# Designing a minibinder for poly [ADP-ribose] polymerase

Our target is poly [ADP-ribose] polymerase, represented by this sequence: MWNHIEKLSGIRATIERVQNPYLWQSYQVKKKEIDTQNGHKNNEKVLFHGTPRSTLVQIYQTGFNRSYAGKNAAAIGNGTYFAVKSNYSAQDTYSTPDQSGRKYMYVARVLTGDYCIGRSGQIIPPSKNKAGFDLYNSVTDNMNRPSMFVIFHDAQAYPEYLITFRR

We start from this minibinder: MEKFEYITFFNGKEVKGIEVEPVKNDNGEESLIITIEFSEDLTEDELLDLIQYLAKRYSPYRRIELDISKEKKQ

Predicted starting complex, target first:
């Protein structure tokens, strides 16, 4: 009992709001496009993305762009993965501790839009209909109880907050 | 006009003390220092829930430094 509980005492965390006006503008333009495409405004979720320290500058400057996507897990598509619950993203696999034991997670606004079940190998979302030019905006692992979403466009997510924390 | 509200319980655990202090850097930008003393230690999940609550509650501030401790004299 002495070691684990005492290590959690005196916890320090940092919450930093990301301020990148050009990324924000691009995100808002994409949001308007998706709202128009779908005919409703229920297209945005607050989701979580754990990441190693080495990616923080890239994400701050250019967001979750295509060069960042698809480097690890790809079970439901080759895009950028966001978790519904923060504790999923807080796992060391995603929020990889640095040399001092600090872990990093983004709280992101994500334009999930209209979504469907994803599958391995997808680099764009499936079509909504046989015409083939009206695509879903994202994919998920489960339609009834989503645990994660995958997006395939740079402007579909904005890294609103960076959380730095420790185990 | 009261500028802050505070919690007395979080996830069933008592908040023994909370201090919210805006500070300015040399450029005049404001950060918040939030110091919270709980009656018990938080789990990692509870810490993450608290962080999300504070980020939303104090969203105008660019930076929040959060310091959490357990009350020793109780």
């Amino acid at each position: 009992m002495w070691n684990h509980i005492e290590k959690l005492s005196g916890i320090r965390a940092t919450i930093e709001r990301v301020q990148n006006p050009y990324l924000w503008q691009s995100y808002q333009v994409k949001k308007k496009e998706i709202d128009t495409q779908n005919g409703h405004k229920n297209n945005e979720k607050v989701l979580f993305h754990g990441t190693p320290r080495s990616t923080l500058v890239q994400i701050y400057q250019t967001g979750f762009n295509r060069s960042y996507a698809g480097k690890n897990a790809a079970a439901i598509g080759n895009g950028t993965y966001f978790a519904v619950k923060s504790n999923y993203s807080a796992q060391d696999t995603y929020s990889t501790p640095d040399q001092s034991g600090r872990k990093y997670m983004y709280v992101a606004r994500v334009l999930t839009g209209d979504y469907c079940i994803g599958r391995s190998g997808q680099i764009i979302p499936p079509s909504k209909n046989k015409a083939g030019f009206d695509l879903y905006n994202s994919v998920t692992d489960n339609m009834n109880r989503p645990s994660m979403f995958v997006i395939f466009h740079d402007a579909q997510a904005y890294p609103e907050y960076l959380i730095t924390f420790r185990r | 006009m009261e500028k802050f509200e505070y919690i007395t319980f979080f996830n069933g655990k008592e908040v023994k003390g909370i201090e919210v202090e805006p500070v300015k850097n040399d450029n005049g930008e404001e950060s918040l220092i939030i110091t919270i003393e709980f009656s018990e230690d938080l789990t990692e999940d509870e810490l993450l829930d608290l962080i999300q609550y504070l980020a939303k509650r104090y969203s105008p501030y660019r930076r929040i430094e959060l310091d959490i401790s357990k009350e020793k004299k109780q």

Every structure and outcome here comes from a model's prediction, not from an experiment.

## The binder's third strand and first helix

Let's begin with L66W. By the model's reckoning, this mutant is a far weaker binder than the starting design, our reference. L66 sits in the binder's third strand, where it makes a backbone hydrogen bond with target A13 and rests against that same residue. With tryptophan there, the model cannot place the binder reliably. Paired backbones lie close together, so the large ring may simply have nowhere to go. We keep leucine.

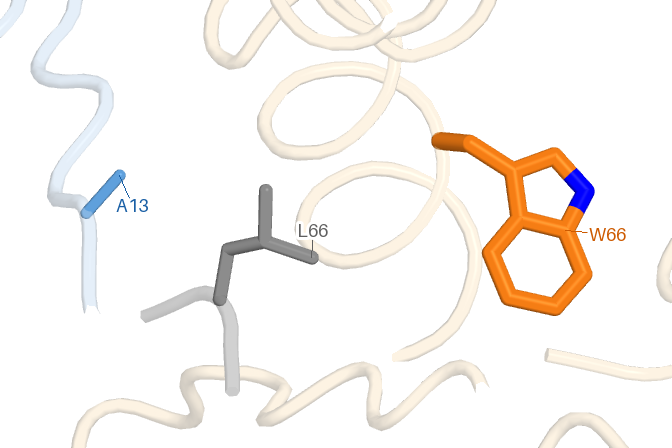
L66W is laid onto the earlier design's pose beside target A13, with the old side chain in gray, the new one in orange and the target in blue. Here and below, any dashes link polar atoms that lie close in one sampled model; the text goes by what most predictions agree on, which may be fewer bonds.

Once L42V is made, the predicted interaction stays about as it is in the reference. In the loop before the binder's first helix, leucine only grazes target L8, and valine only grazes target I11. Binder D67 also settles against target R12. We seem to be trading one marginal hydrophobic contact for another, and the reference stands.

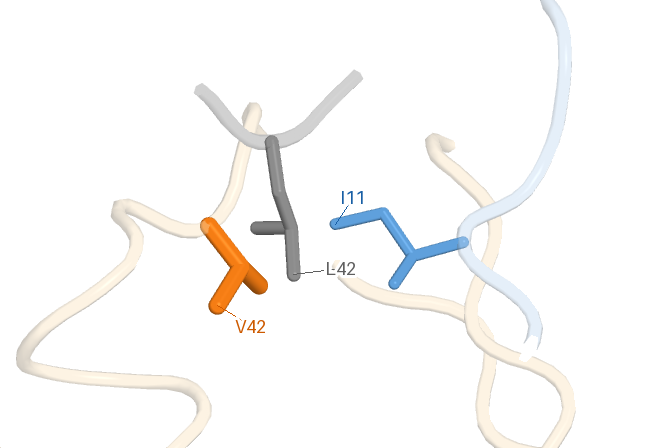
L42V is shown with target I11.

Under I51D, computed binding is far worse. I51, in the first helix, nestles against target I15 and I163, while the aspartate mutant has no dependable placement. The likely reason is that a carboxylate must give up its water to enter this hydrophobic patch, and the isoleucine side chains offer no hydrogen bonds in return. I51 stays.

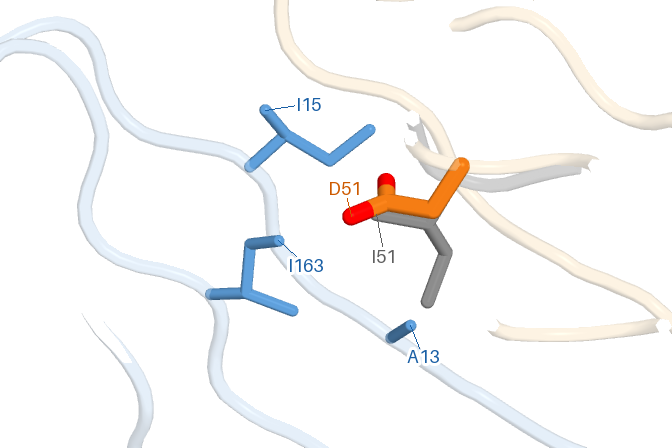
I51D is laid onto the earlier design's pose, with target A13, I15 and I163.

If K70H is made, binding is likely to be far better, and this mutant becomes the reference. The residue's own contacts don't tell us why: the lysine, in the third strand, just brushes target S9, and the histidine has no lasting partner. But the binder shifts. Its D41 gains a salt bridge with target R12, its L42 backbone hydrogen-bonds to that arginine, and its E44 meets target F165. In exchange, binder D67 loses its salt bridge to R12, and binder I68 its backbone bond to target I11. The gain plausibly comes from this new seating.

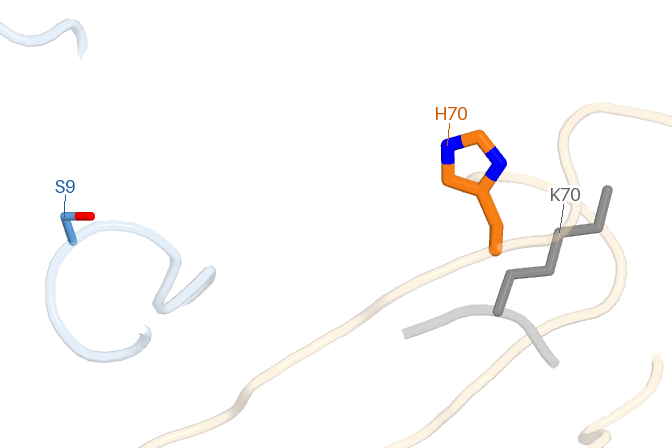
K70H is shown with target S9.

In the presence of E65H, modelled binding appears essentially unaffected. This third-strand glutamate leans on target I11. Histidine keeps that contact, reaches target W2, L8 and T14, and hydrogen-bonds to the threonine. Notice that touching more of the target need not improve a design. We stay with glutamate.

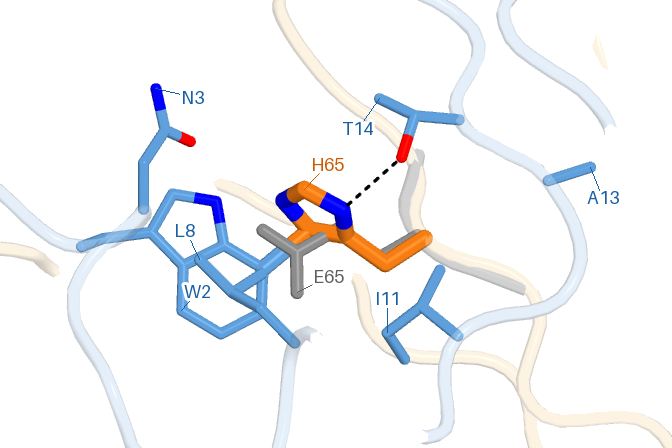
E65H is shown among target W2, N3, L8, I11, A13 and T14.

## Polar residues on the helix

Q52M is likely a wash. The binder's glutamine lies against target F48 and hydrogen-bonds to target S86. Methionine keeps F48 and adds target V107, while binder L48 picks up target N87, but the hydrogen bond is gone. The extra packing may just pay for the lost polar contact, and the substitution is not carried forward.

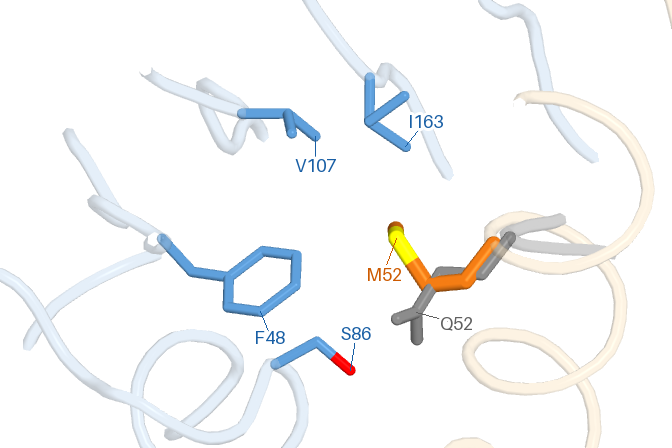
Q52M is shown with target F48, S86, V107 and I163.

The model reckons the E44M mutant a weaker binder than the reference. E44, near the start of the helix, does two jobs: it forms a salt bridge with target K103 and lies against target F165. Methionine still reaches F165 and also meets target R167, and binder D45 gains a hydrogen bond to target N87. Apparently none of that replaces the charge pair, so we keep glutamate.

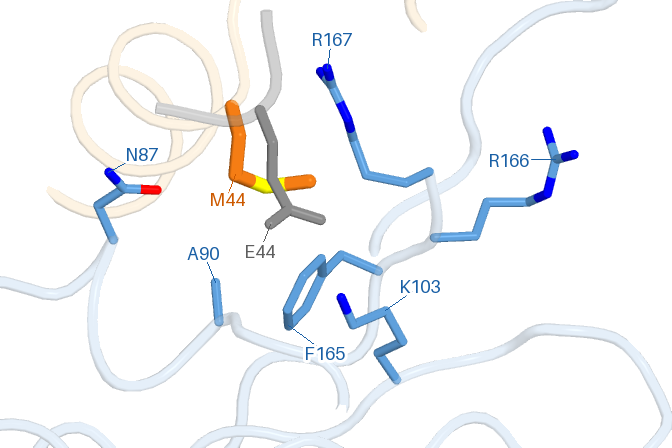
E44M is shown with target residues including K103, F165 and R167.

## Around the target's R17 and R12

Once E29D is made, the computed interaction is more or less preserved. Neither acid, in the binder's second strand, holds a consistent contact with the target, so shortening the side chain probably has little to disturb. The reference is unchanged.

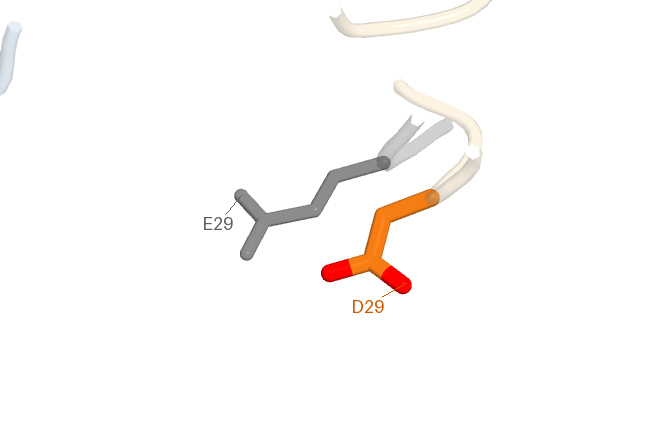
E29D is shown with no target residue close enough to draw.

Under E29D+P60E+R62D+K72E, predicted binding is better, and all four substitutions enter the reference. Look at binder loop position 62. Arginine there pairs its backbone with target R17, and both touches and hydrogen-bonds to target Q19. Aspartate gives up Q19, keeps the backbone bond and adds a salt bridge to R17. The backbone of binder Y61 now bonds to R17 too.

Elsewhere in the binder, D29 comes into faint contact with Q19, E60 skims R17 as proline does, and position 72 remains unengaged. Turning a positive charge negative beside a target arginine is an attractive explanation. Still, only E29D is tested alone, with no clear effect, so we cannot credit any one substitution.

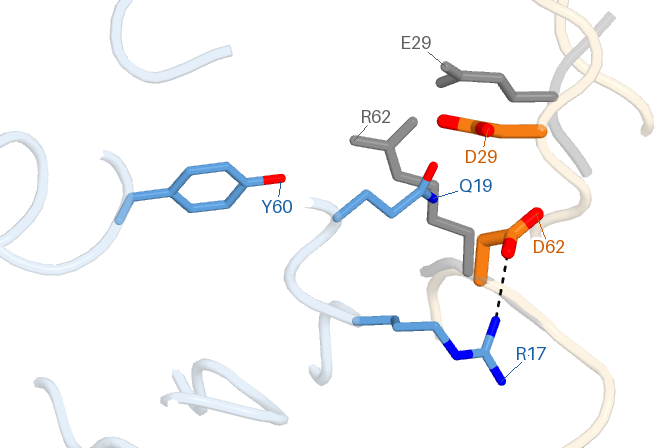
R62D and E29D are shown with target R17, Q19 and Y60.

If D29Q+E44W+Y61Q+I68N is made, binding is expected to be far poorer. In the reference, binder E44 bridges to target K103 and R167 and rests on F165. Binder D29 grazes target Q19, the Y61 backbone bonds to target R17, and I68 lies along target R12. The mutant gives no trustworthy arrangement to compare with these. Losing the E44 charge could contribute, as E44M suggests, but the four effects are entangled. We discard the set.

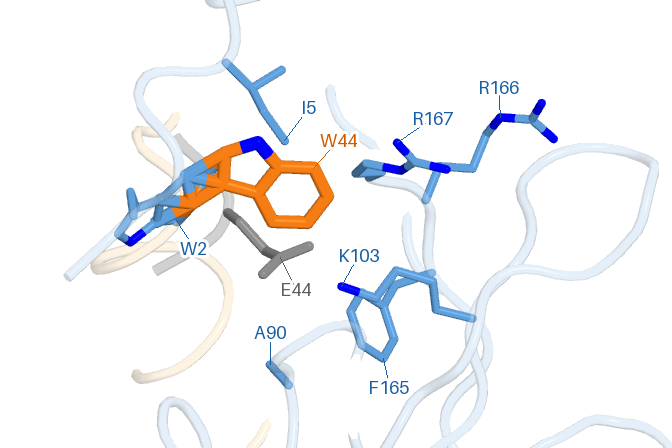
E44W is shown with target residues including K103, F165 and R167.

In the presence of I68Q, predicted binding appears diminished. Both side chains at this third-strand position lie against target R12, and glutamine even adds a hydrogen bond to it, so the contacts alone don't explain the loss. Perhaps isoleucine, being beta-branched, better supports the strand, or better suits the arginine's hydrocarbon stem. We retain it.

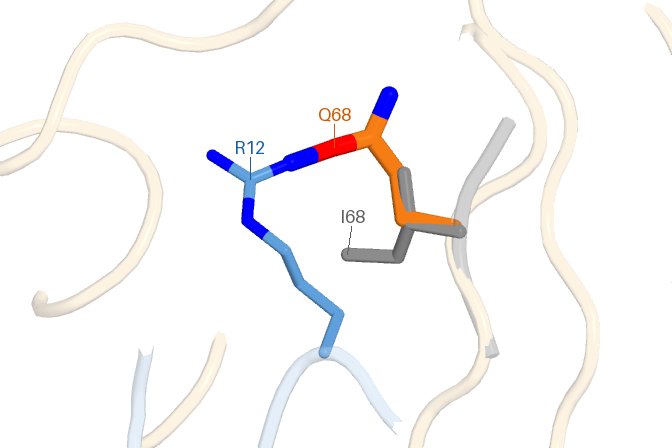
I68Q is shown with target R12.

## The helix tip and the binder's loops

A55I is likely an improvement, and it gives us a new reference. Alanine at this helix position touches target I15; isoleucine reaches both I15 and target Y161. This adjoins the patch that binder I51 covers, and we can reasonably infer that the larger hydrophobic side chain fills room that a methyl group leaves open.

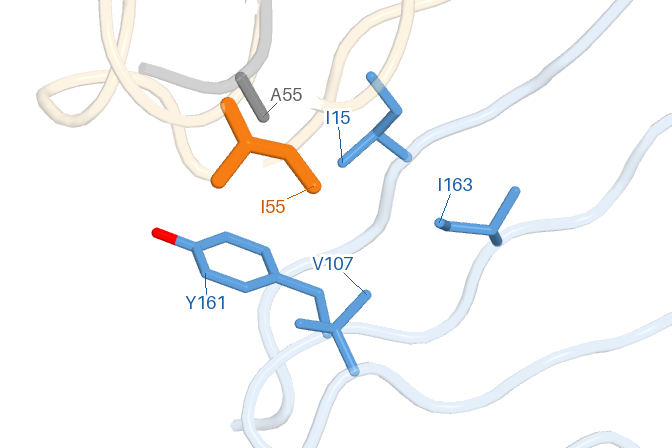
A55I is shown with target I15, V107, Y161 and I163.

By the model's reckoning, the E71Y mutant binds about as well as the reference. The glutamate, in the binder's tail, has no regular partner, whereas tyrosine lies against target I5 and K7. Binder D67 and S69 gain contacts with target I11 and K7, respectively, and binder H70 pairs its backbone with target L8. Why this brings no benefit is unclear, though pinning down a flexible tail may have a cost. We keep E71.

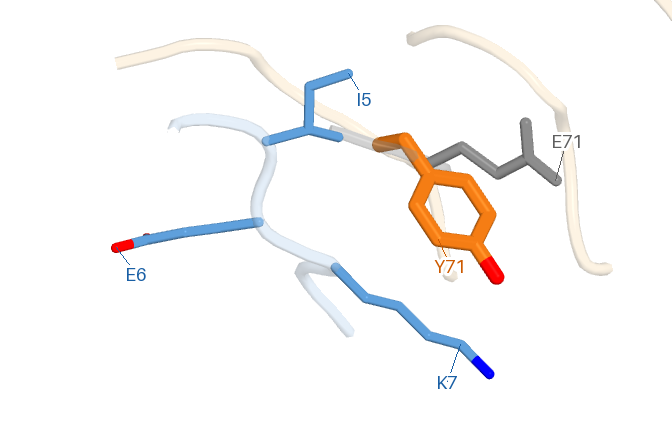
E71Y is shown with target I5, E6 and K7, with the old binder laid onto the new pose.

Once S59P is made, the interaction is predicted to remain much the same. This binder loop residue hydrogen-bonds to target R17 through its backbone, and proline does likewise. A contact that doesn't use the side chain may explain the tolerance. Serine stays.

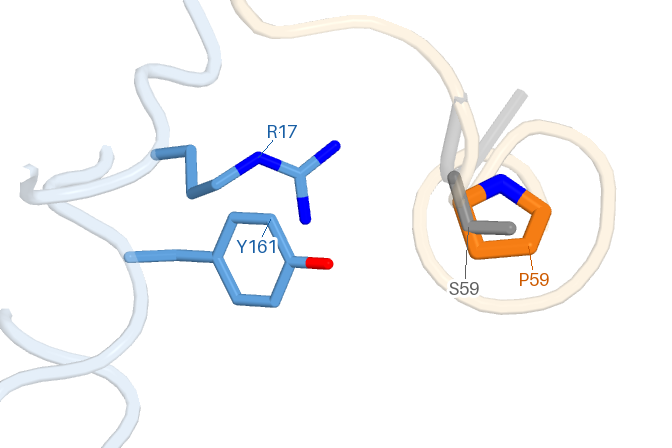
S59P is shown with target R17 and Y161.

## The helix face, the paired strand and the periphery

Under L48A+L54V+E65R+D67G, modelled binding is far worse. On the binder's helix, L48 spans target S86 and F165, while alanine meets N87 instead. Position 54 goes from a glancing to a firmer contact with target I15. On the binder's strand, E65 skims target I11, A13 and T14, while arginine lies against W2, I5 and I11. Binder D67 rests on target G10, but glycine only brushes G10, I11 and R12. Uncovering F165 and loosening the strand with glycine are both plausible costs, though we cannot separate them. We take none of these forward.

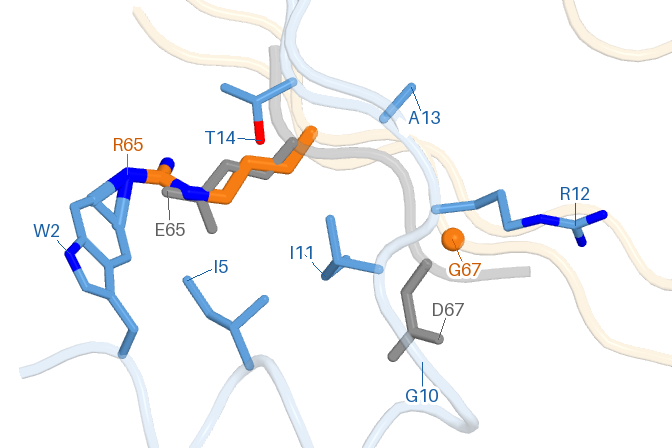
E65R and D67G are shown with target residues including W2, I5, G10, I11 and R12.

If Y6I is made, binding is expected to be comparable. Neither tyrosine nor isoleucine at this binder loop position stays in touch with the target, which fits the outcome. The reference holds.

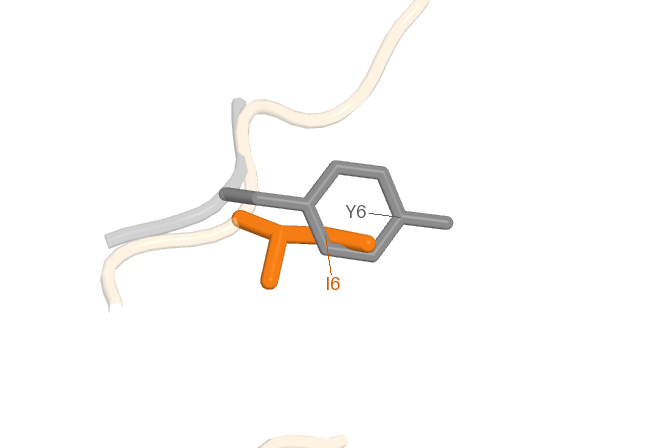
Y6I is shown with no target residue near enough to draw.

In the presence of L48I+S59Q+E60Q+I64L, computed binding appears diminished. Locally, little seems lost. Binder I48 keeps target S86 and F165 and adds A90 and M105. Binder Q59 keeps the backbone bond to target R17, Q60 still skims that arginine, and L64 preserves both the backbone pairing and the packing with target I15.

But the binder moves. Its D41, L42 and L47 all let go of target R12, and its E44 ends up near the like charge of target D92. New contacts from binder L47 to target I11, and from binder I55 to target I163, apparently don't compensate. We can't say which substitution causes the shift, and we leave all four behind.

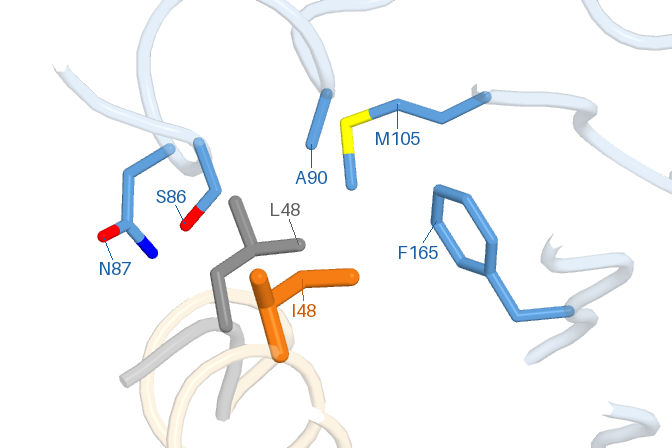
L48I is shown with target S86, N87, A90, M105 and F165.

## The interface as a whole

So the best design carries E29D+A55I+P60E+R62D+K70H+K72E. It is predicted to bind far better than the starting design, and the model is confident about its interface.

Here is its sequence: MEKFEYITFFNGKEVKGIEVEPVKNDNGDESLIITIEFSEDLTEDELLDLIQYLIKRYSEYDRIELDISHEEKQ

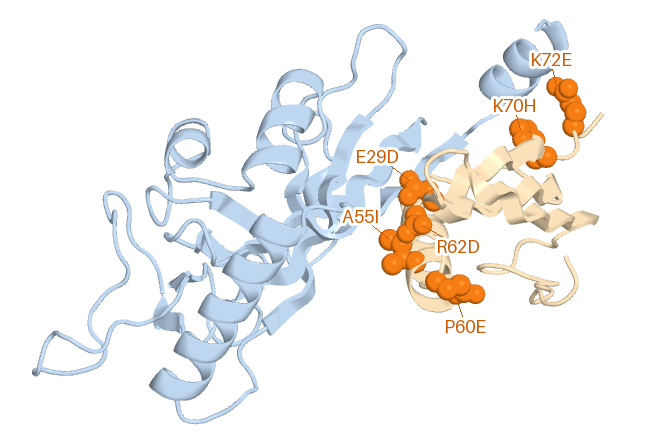
The whole final complex shows the target in pale blue and the binder in pale orange, with side chains that differ from the start as orange spheres.

What does this target want? The predictions favor a binder that pairs its backbone with the target strand from R12 to R17, here through D62, I64 and L66, with medium-sized aliphatic side chains at 64, 66 and 68. Alongside, they favor a hydrophobic helix face: binder L47 and L48 over target F165, I51 on target I15 and I163, and I55 reaching target Y161.

Around that core, they favor complementary charges: binder D41 with target R12, E44 with target K103 and R167, D62 with target R17, and R63 with target E16. They argue against tryptophan at binder position 66, an acid at 51, glutamine at 68 and giving up the acid at 44. Extra contacts from positions 65 and 71 bring no clear predicted gain, so look beyond the substituted residue and check that the binder keeps its seating, including its hold on target R12.